User: How does a helical binder grip a site where greasy side chains lie among charged ones, on strands and loops? The target is an arrestin-like N-terminal domain-containing protein from Sorangium cellulosum.

Target: MAGRARRRGDRARRGRAVSARATIDLAGDRASYEAGEELAGVVRLTTLPGRPVPRVELAVLWLTEGRGSTDTGVVHAEVLTEGQQEAPAEGFSFRARLPLLPRSYRGDLIEIRWLVRVRCSAGLMKDDLIYDQPIIVR

Starting 68-residue minibinder: MENPEKVFEKLAVKEAKKRIQKEIERVRVRIESDEDESPEEKEELRKKLQEFAKEIDEAFAEYEKENQ

Folding the sequences together gives this model.
Amino acid sequence: MAGRARRRGDRARRGRAVSARATIDLAGDRASYEAGEELAGVVRLTTLPGRPVPRVELAVLWLTEGRGSTDTGVVHAEVLTEGQQEAPAEGFSFRARLPLLPRSYRGDLIEIRWLVRVRCSAGLMKDDLIYDQPIIVR
Amino acid sequence: MENPEKVFEKLAVKEAKKRIQKEIERVRVRIESDEDESPEEKEELRKKLQEFAKEIDEAFAEYEKENQ
């Protein structure tokens, strides 16, 4: 499955410079939430010296995974920056309210997984850089 | 007069139900079309899928009842 390809940091791709790296710091260092609760955090960016911050998007989403198929639902999306000269020292704060459904589910045939996803644009004709933070919604 | 935030939540939940039900159906079709599994293996998978589908239906029905 092509969608299960390794992250941009895969050893096979290390010969190319990565223009930005992101971390997702969830408030309270939490990994688990109740449905309906507010999720909050900070996205911190690191760029190569002299390189500007690219366009960066944040999403909170869930995925279904089953026997060879995947579907997604995005419950929150925002553009943290369209691009800028320098990353802010404090990072980009975000907040999102989690819906009451669906909840995380781990099953043999189908899983429902939740992620906070940061996507950094890599330029025309290049794959975007994806950084995922798993969470559990109960 | 519902506020806009509540309306968007209901739409998101409705969309989630539709997508999860679609995934269940995709899995059901793959179980029935798999030529490498025995009838007994298929029956076990059908039961597991039915249990998941039941849990999903119950969760969404409860939501719908409580969020008129």
């Amino acid at each position: 499955m092509a969608g299960r390809a390794r992250r941009r940091g895969d050893r096979a791709r290390r010969g190319r410079a990565v223009s930005a790296r992101a971390t997702i710091d969830l408030a309270g260092d939490r990994a688990s939430y109740e449905a309906g609760e507010e999720l909050a955090g900070v996205v911190r960016l690191t760029t190569l010296p002299g390189r500007p911050v690219p366009r960066v998007e944040l999403a909170v989403l869930w995925l279904t995974e089953g026997r060879g198929s995947t579907d997604t639902g995005v419950v929150h999306a925002e553009v943290l920056t369209e691009g800028q000269q320098e990353a802010p020292a404090e990072g980009f704060s975000f907040r999102a309210r989690l819906p009451l459904l669906p909840r995380s589910y781990r099953g043999d045939l189908i899983e429902i997984r939740w992620l906070v996803r940061v996507r950094c644009s890599a330029g025309l004709m290049k794959d975007d850089l994806i950084y995922d933070q798993p969470i559990i919604v109960r | 007069m519902e506020n806009p935030e509540k309306v968007f939540e209901k739409l998101a939940v409705k969309e989630a139900k539709k997508r999860i039900q679609k995934e269940i159906e995709r899995v059901r079709v793959r179980i029935e079309s798999d030529e490498d599994e025995s009838p007994e293996e298929k029956e076990e998978l059908r039961k597991k899928l039915q249990e998941f589908a039941k849990e999903i239906d119950e969760a969404f029905a409860e939501y719908e009842k409580e969020n008129q």

Advisor: It has to cover the nonpolar surface without stranding charges away from water. Here two binder helices face target residues such as W62, L101 and I110, with R67, D71 and D108 nearby. Nothing here is made or measured; all structures and binding effects are predictions.

User: The first round edits V to Y at position 13 and F to Y at 52. On helix 1, V13 touches target L101; on helix 2, F52 touches target Y105 and I110. Does the variant lose affinity?

Advisor: Yes, predicted affinity falls sharply, and no reliable pose emerges. Extra bulk or a buried hydroxyl may be responsible. The starting design remains the incumbent, the best so far.

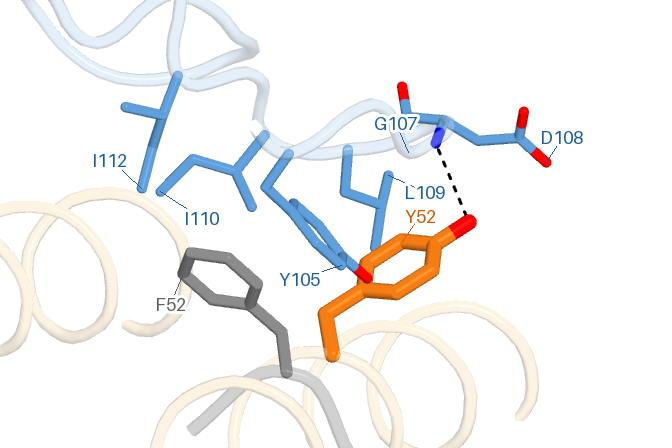
F to Y at 52 near target Y105 and I110, with the old side chain gray, the new orange and the target blue. The close-ups each come from a single predicted structure, whose polar contacts are dashed; the text goes by what most predictions agree on, which may be fewer bonds.

User: Take V to F at 27, K to V at 48 and F to T at 60. These residues contact target I110, D108 and L109, and L101, respectively. Does complementarity improve?

Advisor: No, modelled binding is far worse, with no trustworthy pose. Crowding at 27, losing the D108 salt bridge or uncovering L101 could each contribute.

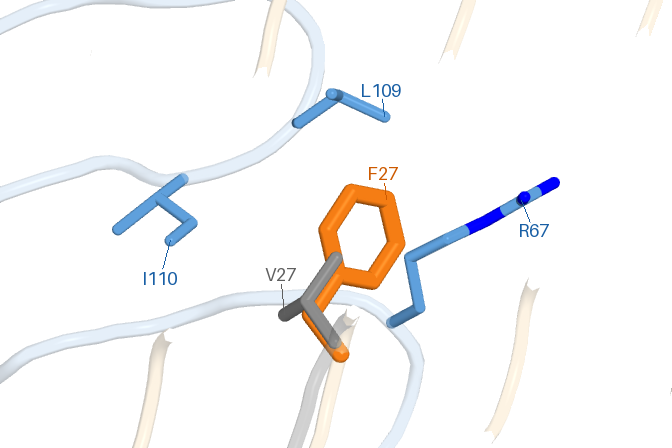
V to F at 27, overlaid on the earlier pose, near target R67, L109 and I110.

User: Next come R to H at 19, R to D at 26 and L to Y at 49. R19 lies against target W62, pairs with D71 and hydrogen-bonds to T72's backbone. R26 grazes target S69 through D71, and L49 touches L109. Is the binder less effective?

Advisor: Yes, it is predicted to be less effective. H19 hydrogen-bonds to target D71 but loses the salt bridge and the T72 bond. D26 bonds to target S69, while Y49 hardly reaches L109. The losses probably outweigh the gains.

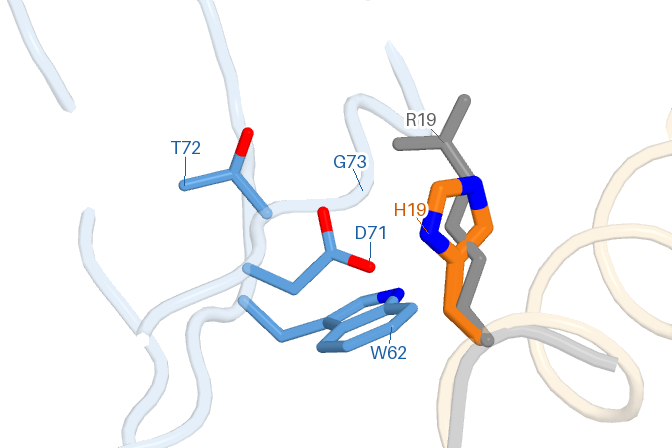
R to H at 19 near target W62, D71 and T72.

User: Does E to V at 9, where glutamate only brushes target P99 and L100, cost affinity?

Advisor: Yes, computed affinity drops. V9 makes no lasting target contact, though binder A59 now meets target L101. The contacts don't explain the drop.

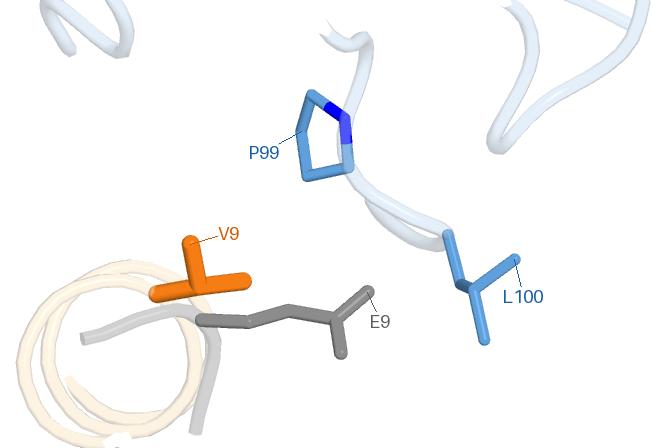
E to V at 9 near target P99 and L100.

User: A16 nestles against target W62 and P102. Does A to M at 16 improve the fit?

Advisor: No, predicted binding is much worse, without a dependable pose. Methionine probably needs more room than those rings allow.

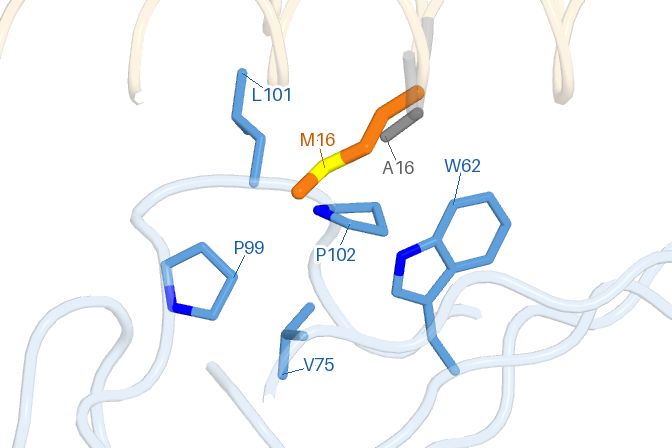
A to M at 16 near target W62 and P102.

User: What about A to S at 16, R to F at 26 and F to L at 60? The old residues meet target W62 and P102, S69 lightly, and L101, respectively. Is binding less effective?

Advisor: Yes, far less in the model, which finds no convincing pose. Serine may be too polar there, but three edits share the blame. The incumbent is unchanged.

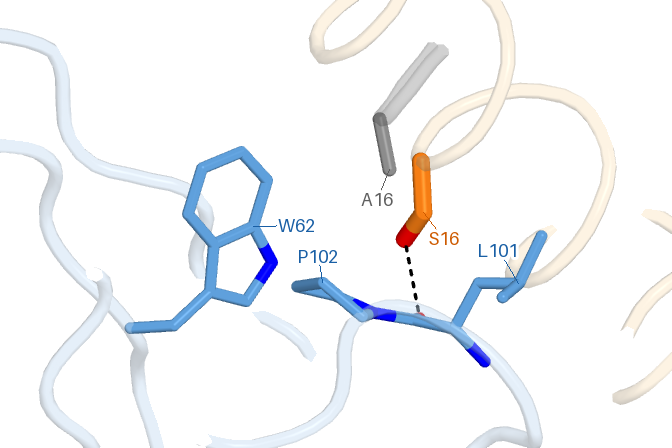
A to S at 16 near target W62, L101 and P102.

User: E23 touches target T64, S69 and I110, hydrogen-bonding to S69. Does E to M at 23 lose affinity?

Advisor: No, it gains predicted affinity and becomes the incumbent. M23 rests on target T64 and I110, and binder R26 takes over the S69 bond, though binder I20 leaves target I112. Methionine likely covers this patch without the cost of stripping water from a charge.

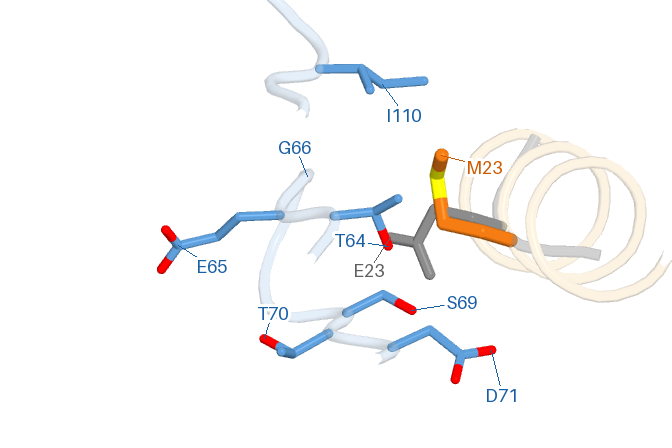
E to M at 23 near target T64, S69 and I110.

User: On helix 2, I56 scarcely reaches target I112. Does I to W at 56 improve complementarity?

Advisor: Yes, modelled binding improves, and the edit is kept. W56 spreads across target P102, R103, Y105 and I112, and binder I20 regains I112, although a few neighbouring contacts lapse. The broad indole seems to fill space that isoleucine leaves empty.

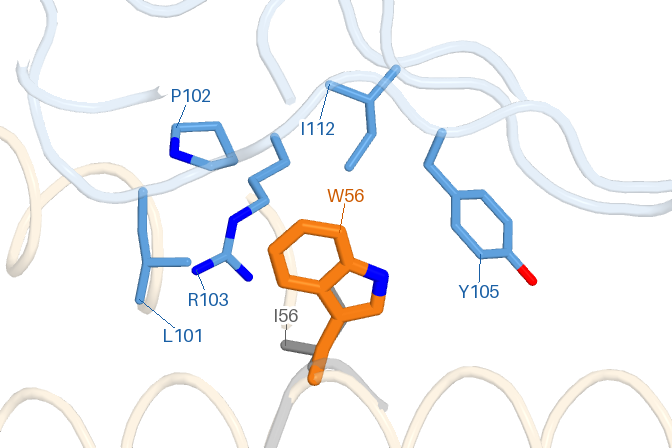
I to W at 56 near target P102, R103, Y105 and I112.

User: In the binder's loop, E37 forms a salt bridge with target R67. Does E to K at 37 make it less effective?

Advisor: Yes, predicted binding is far weaker. K37 puts a positive charge beside target R67, presumably turning attraction into repulsion.

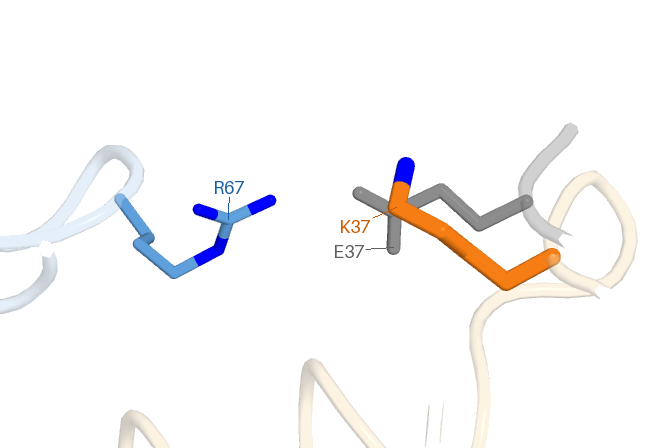
E to K at 37 near target R67.

User: M23 now touches target T64, E65, S69, T70 and I110. Does M to H at 23 give up affinity?

Advisor: Yes, a great deal in the prediction. H23 keeps T64 and I110 and hydrogen-bonds to target T64 and D71, but binder R19 loses its D71 salt bridge. Histidine may compete for that aspartate, and like glutamate it is more polar than methionine.

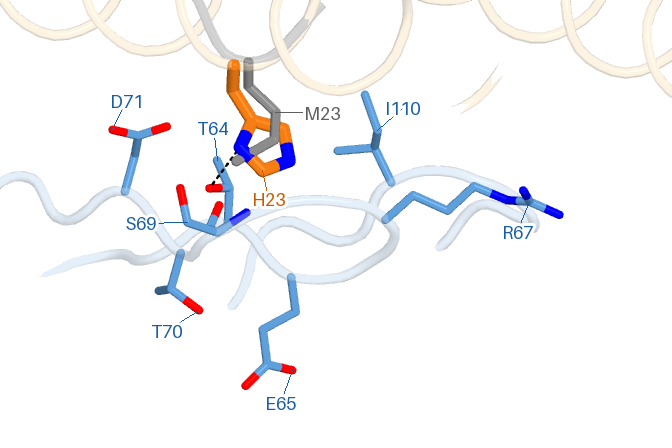
M to H at 23 near target T64, D71 and I110.

User: L49 leans on target L109. Does L to F at 49 fit better?

Advisor: No, computed binding worsens greatly, and the pose is uncertain. With tyrosine also in a weaker variant, this spot may lack room for a ring.

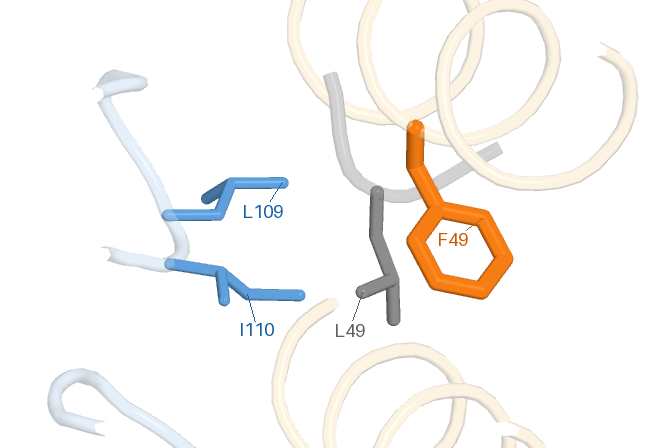
L to F at 49 near target L109 and I110.

User: Consider R to K at 26 with D to S at 34. R26 touches target S69, and loop residue D34 pairs with target R67. Is the binder less effective?

Advisor: No, it is predicted to be more effective, and both edits join the incumbent. K26 still touches S69, S34 only skims R67, and binder K22 gains a salt bridge to target D71. That new pair may help, but neither edit is isolated.

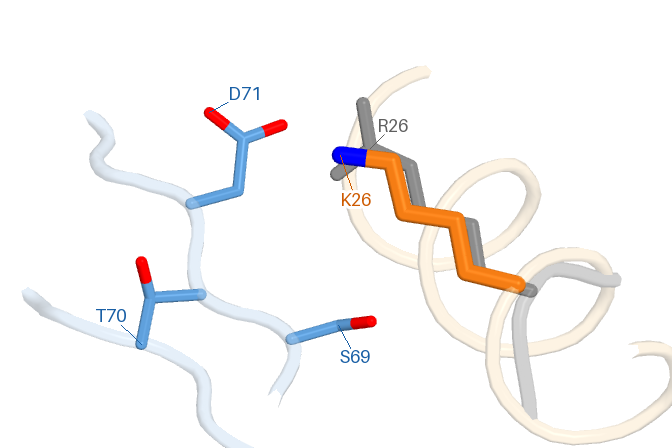
R to K at 26 near target S69, T70 and D71.

User: S33, ending helix 1, has no regular target contact. Does S to A at 33 lose affinity?

Advisor: No, predicted affinity is about preserved, and the incumbent stays. A33 also sits clear of the target. Binder K22's bridge to target D71 disappears, so that pair seems dispensable.

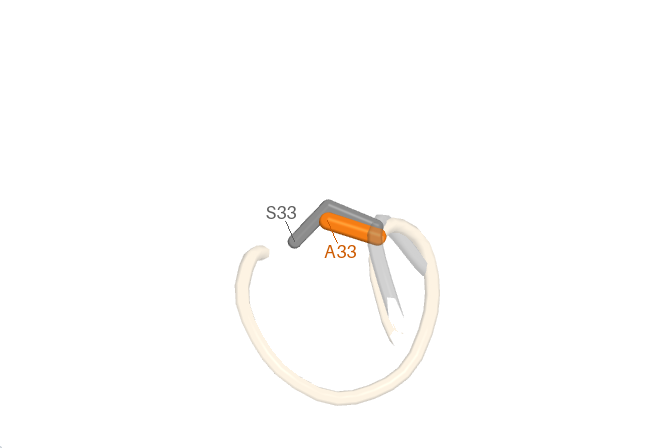
S to A at 33, with no target residue near enough to draw.

User: Now A to L at 12, R to A at 30 and A to L at 59. A12 grazes target P99, R30 touches target R67 and bonds to its backbone, and A59 touches target L101. Does complementarity improve?

Advisor: Yes, modelled binding improves, and all three carry forward. L12 covers target V75 and P99, A30 still touches R67, and L59 meets L101. More nonpolar coverage and one less positive charge near R67 are plausible reasons, with no single edit credited.

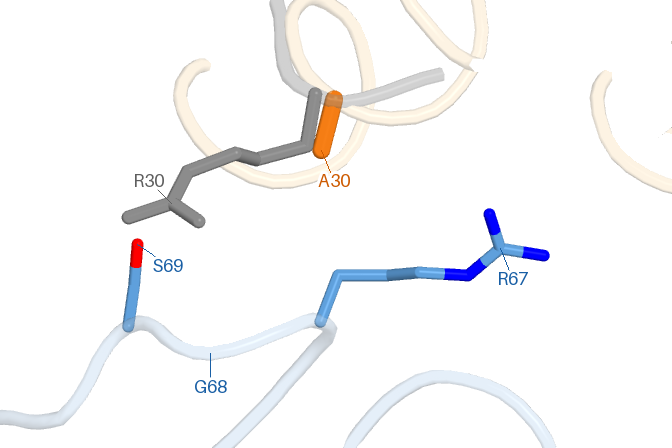
R to A at 30 near target R67, G68 and S69.

User: S34 barely meets target R67. Does reverting S to D at 34 make the binder less effective?

Advisor: No, it is about equally effective in the model, so serine stays. The R67 salt bridge returns, perhaps adding little because binder E37 already supplies one.

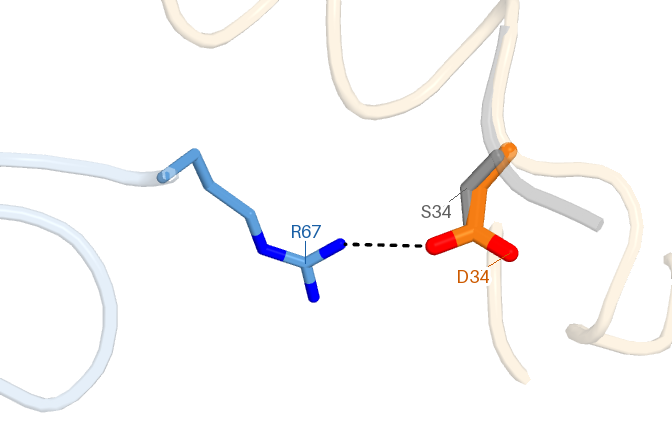
S to D at 34 near target R67.

User: Try E to I at 5, V to L at 13 and A to G at 30. E5 brushes target R97, V13 touches L101, and A30 touches R67. Is affinity lost?

Advisor: Yes, the predicted loss is large. I5 and L13 keep those contacts, but G30 hardly touches R67. Binder E9 stops packing against target P99 and L100, and binder A16 leaves target P102. Leucine may lift the helix away, or glycine may loosen it.

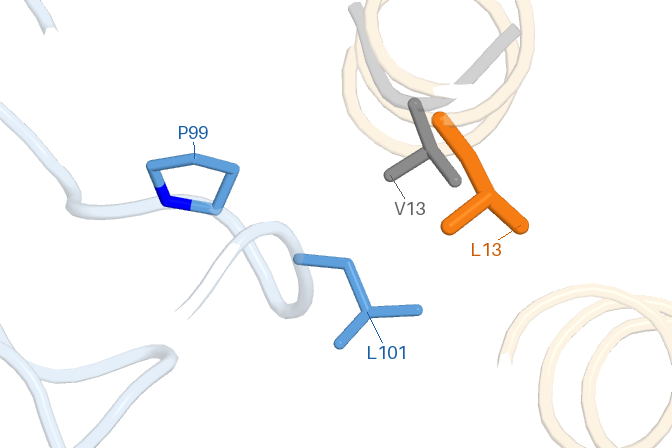
V to L at 13 near target P99 and L101.

User: In the incumbent, E9 lies against target P99 and L100 and bonds to L100's backbone. Does E to A at 9 improve the fit?

Advisor: No, computed binding is essentially unchanged, and glutamate stays. A9 loses those contacts, so they appear optional here, leaving valine's earlier penalty unexplained.

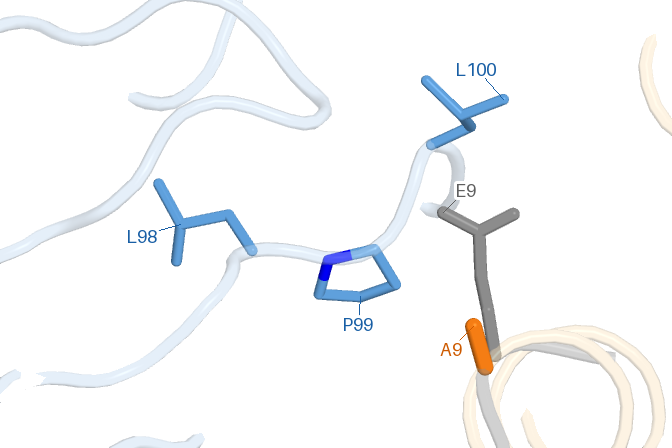
E to A at 9 near target P99 and L100.

User: And E to S at 9, L to A at 12 and V to I at 27? E9 touches target P99 and L100, L12 touches V75 and P99, and V27 touches G66, R67, L109 and I110. Is binding less effective?

Advisor: Yes, predicted binding is weaker. S9 and A12 only graze the target, I27 loses target L109, and binder I20 loses target I112. Thinner nonpolar packing is the likely cause.

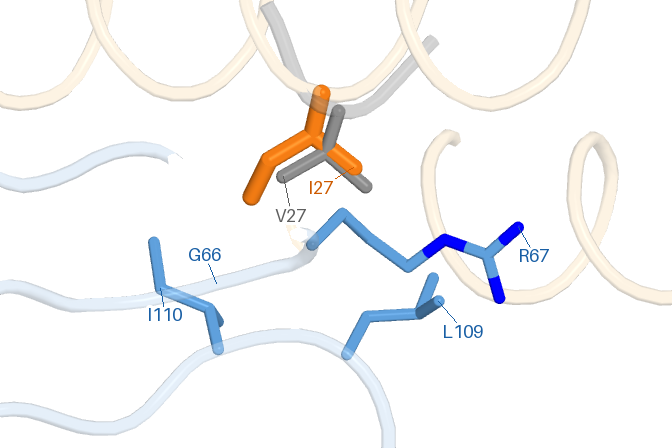
V to I at 27 near target G66, R67, L109 and I110.

User: Which design is best overall?

Advisor: The incumbent carrying L12, M23, K26, A30, S34, W56 and L59. It is predicted to bind far better than the start, with a confidently modelled interface.

Final sequence: MENPEKVFEKLLVKEAKKRIQKMIEKVRVAIESSEDESPEEKEELRKKLQEFAKEWDELFAEYEKENQ

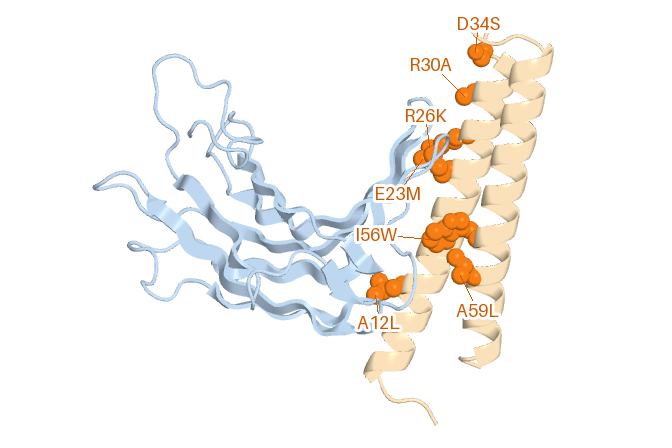
The final complex, target pale blue and binder pale orange, with side chains that differ from the start as orange spheres.

User: What does this target want from a binder?

Advisor: The predictions favor methionine at 23 over target T64 and I110, tryptophan at 56 against target P102 through I112, tiny alanine at 16 beside target W62, leucine at 49 on target L109, and an acid at 37 facing target R67.

With support only from combined edits, they favor R19 pairing with target D71, L12 on target V75 and P99, compact valines at 13 and 27, F52 on target Y105 and I110, and L59 and F60 around target L101.

They argue against bulk at 16, rings at 49, polar residues at 23, valine at 9 and positive charge at 37. An extra salt bridge or hydrogen bond does not by itself ensure better predicted binding.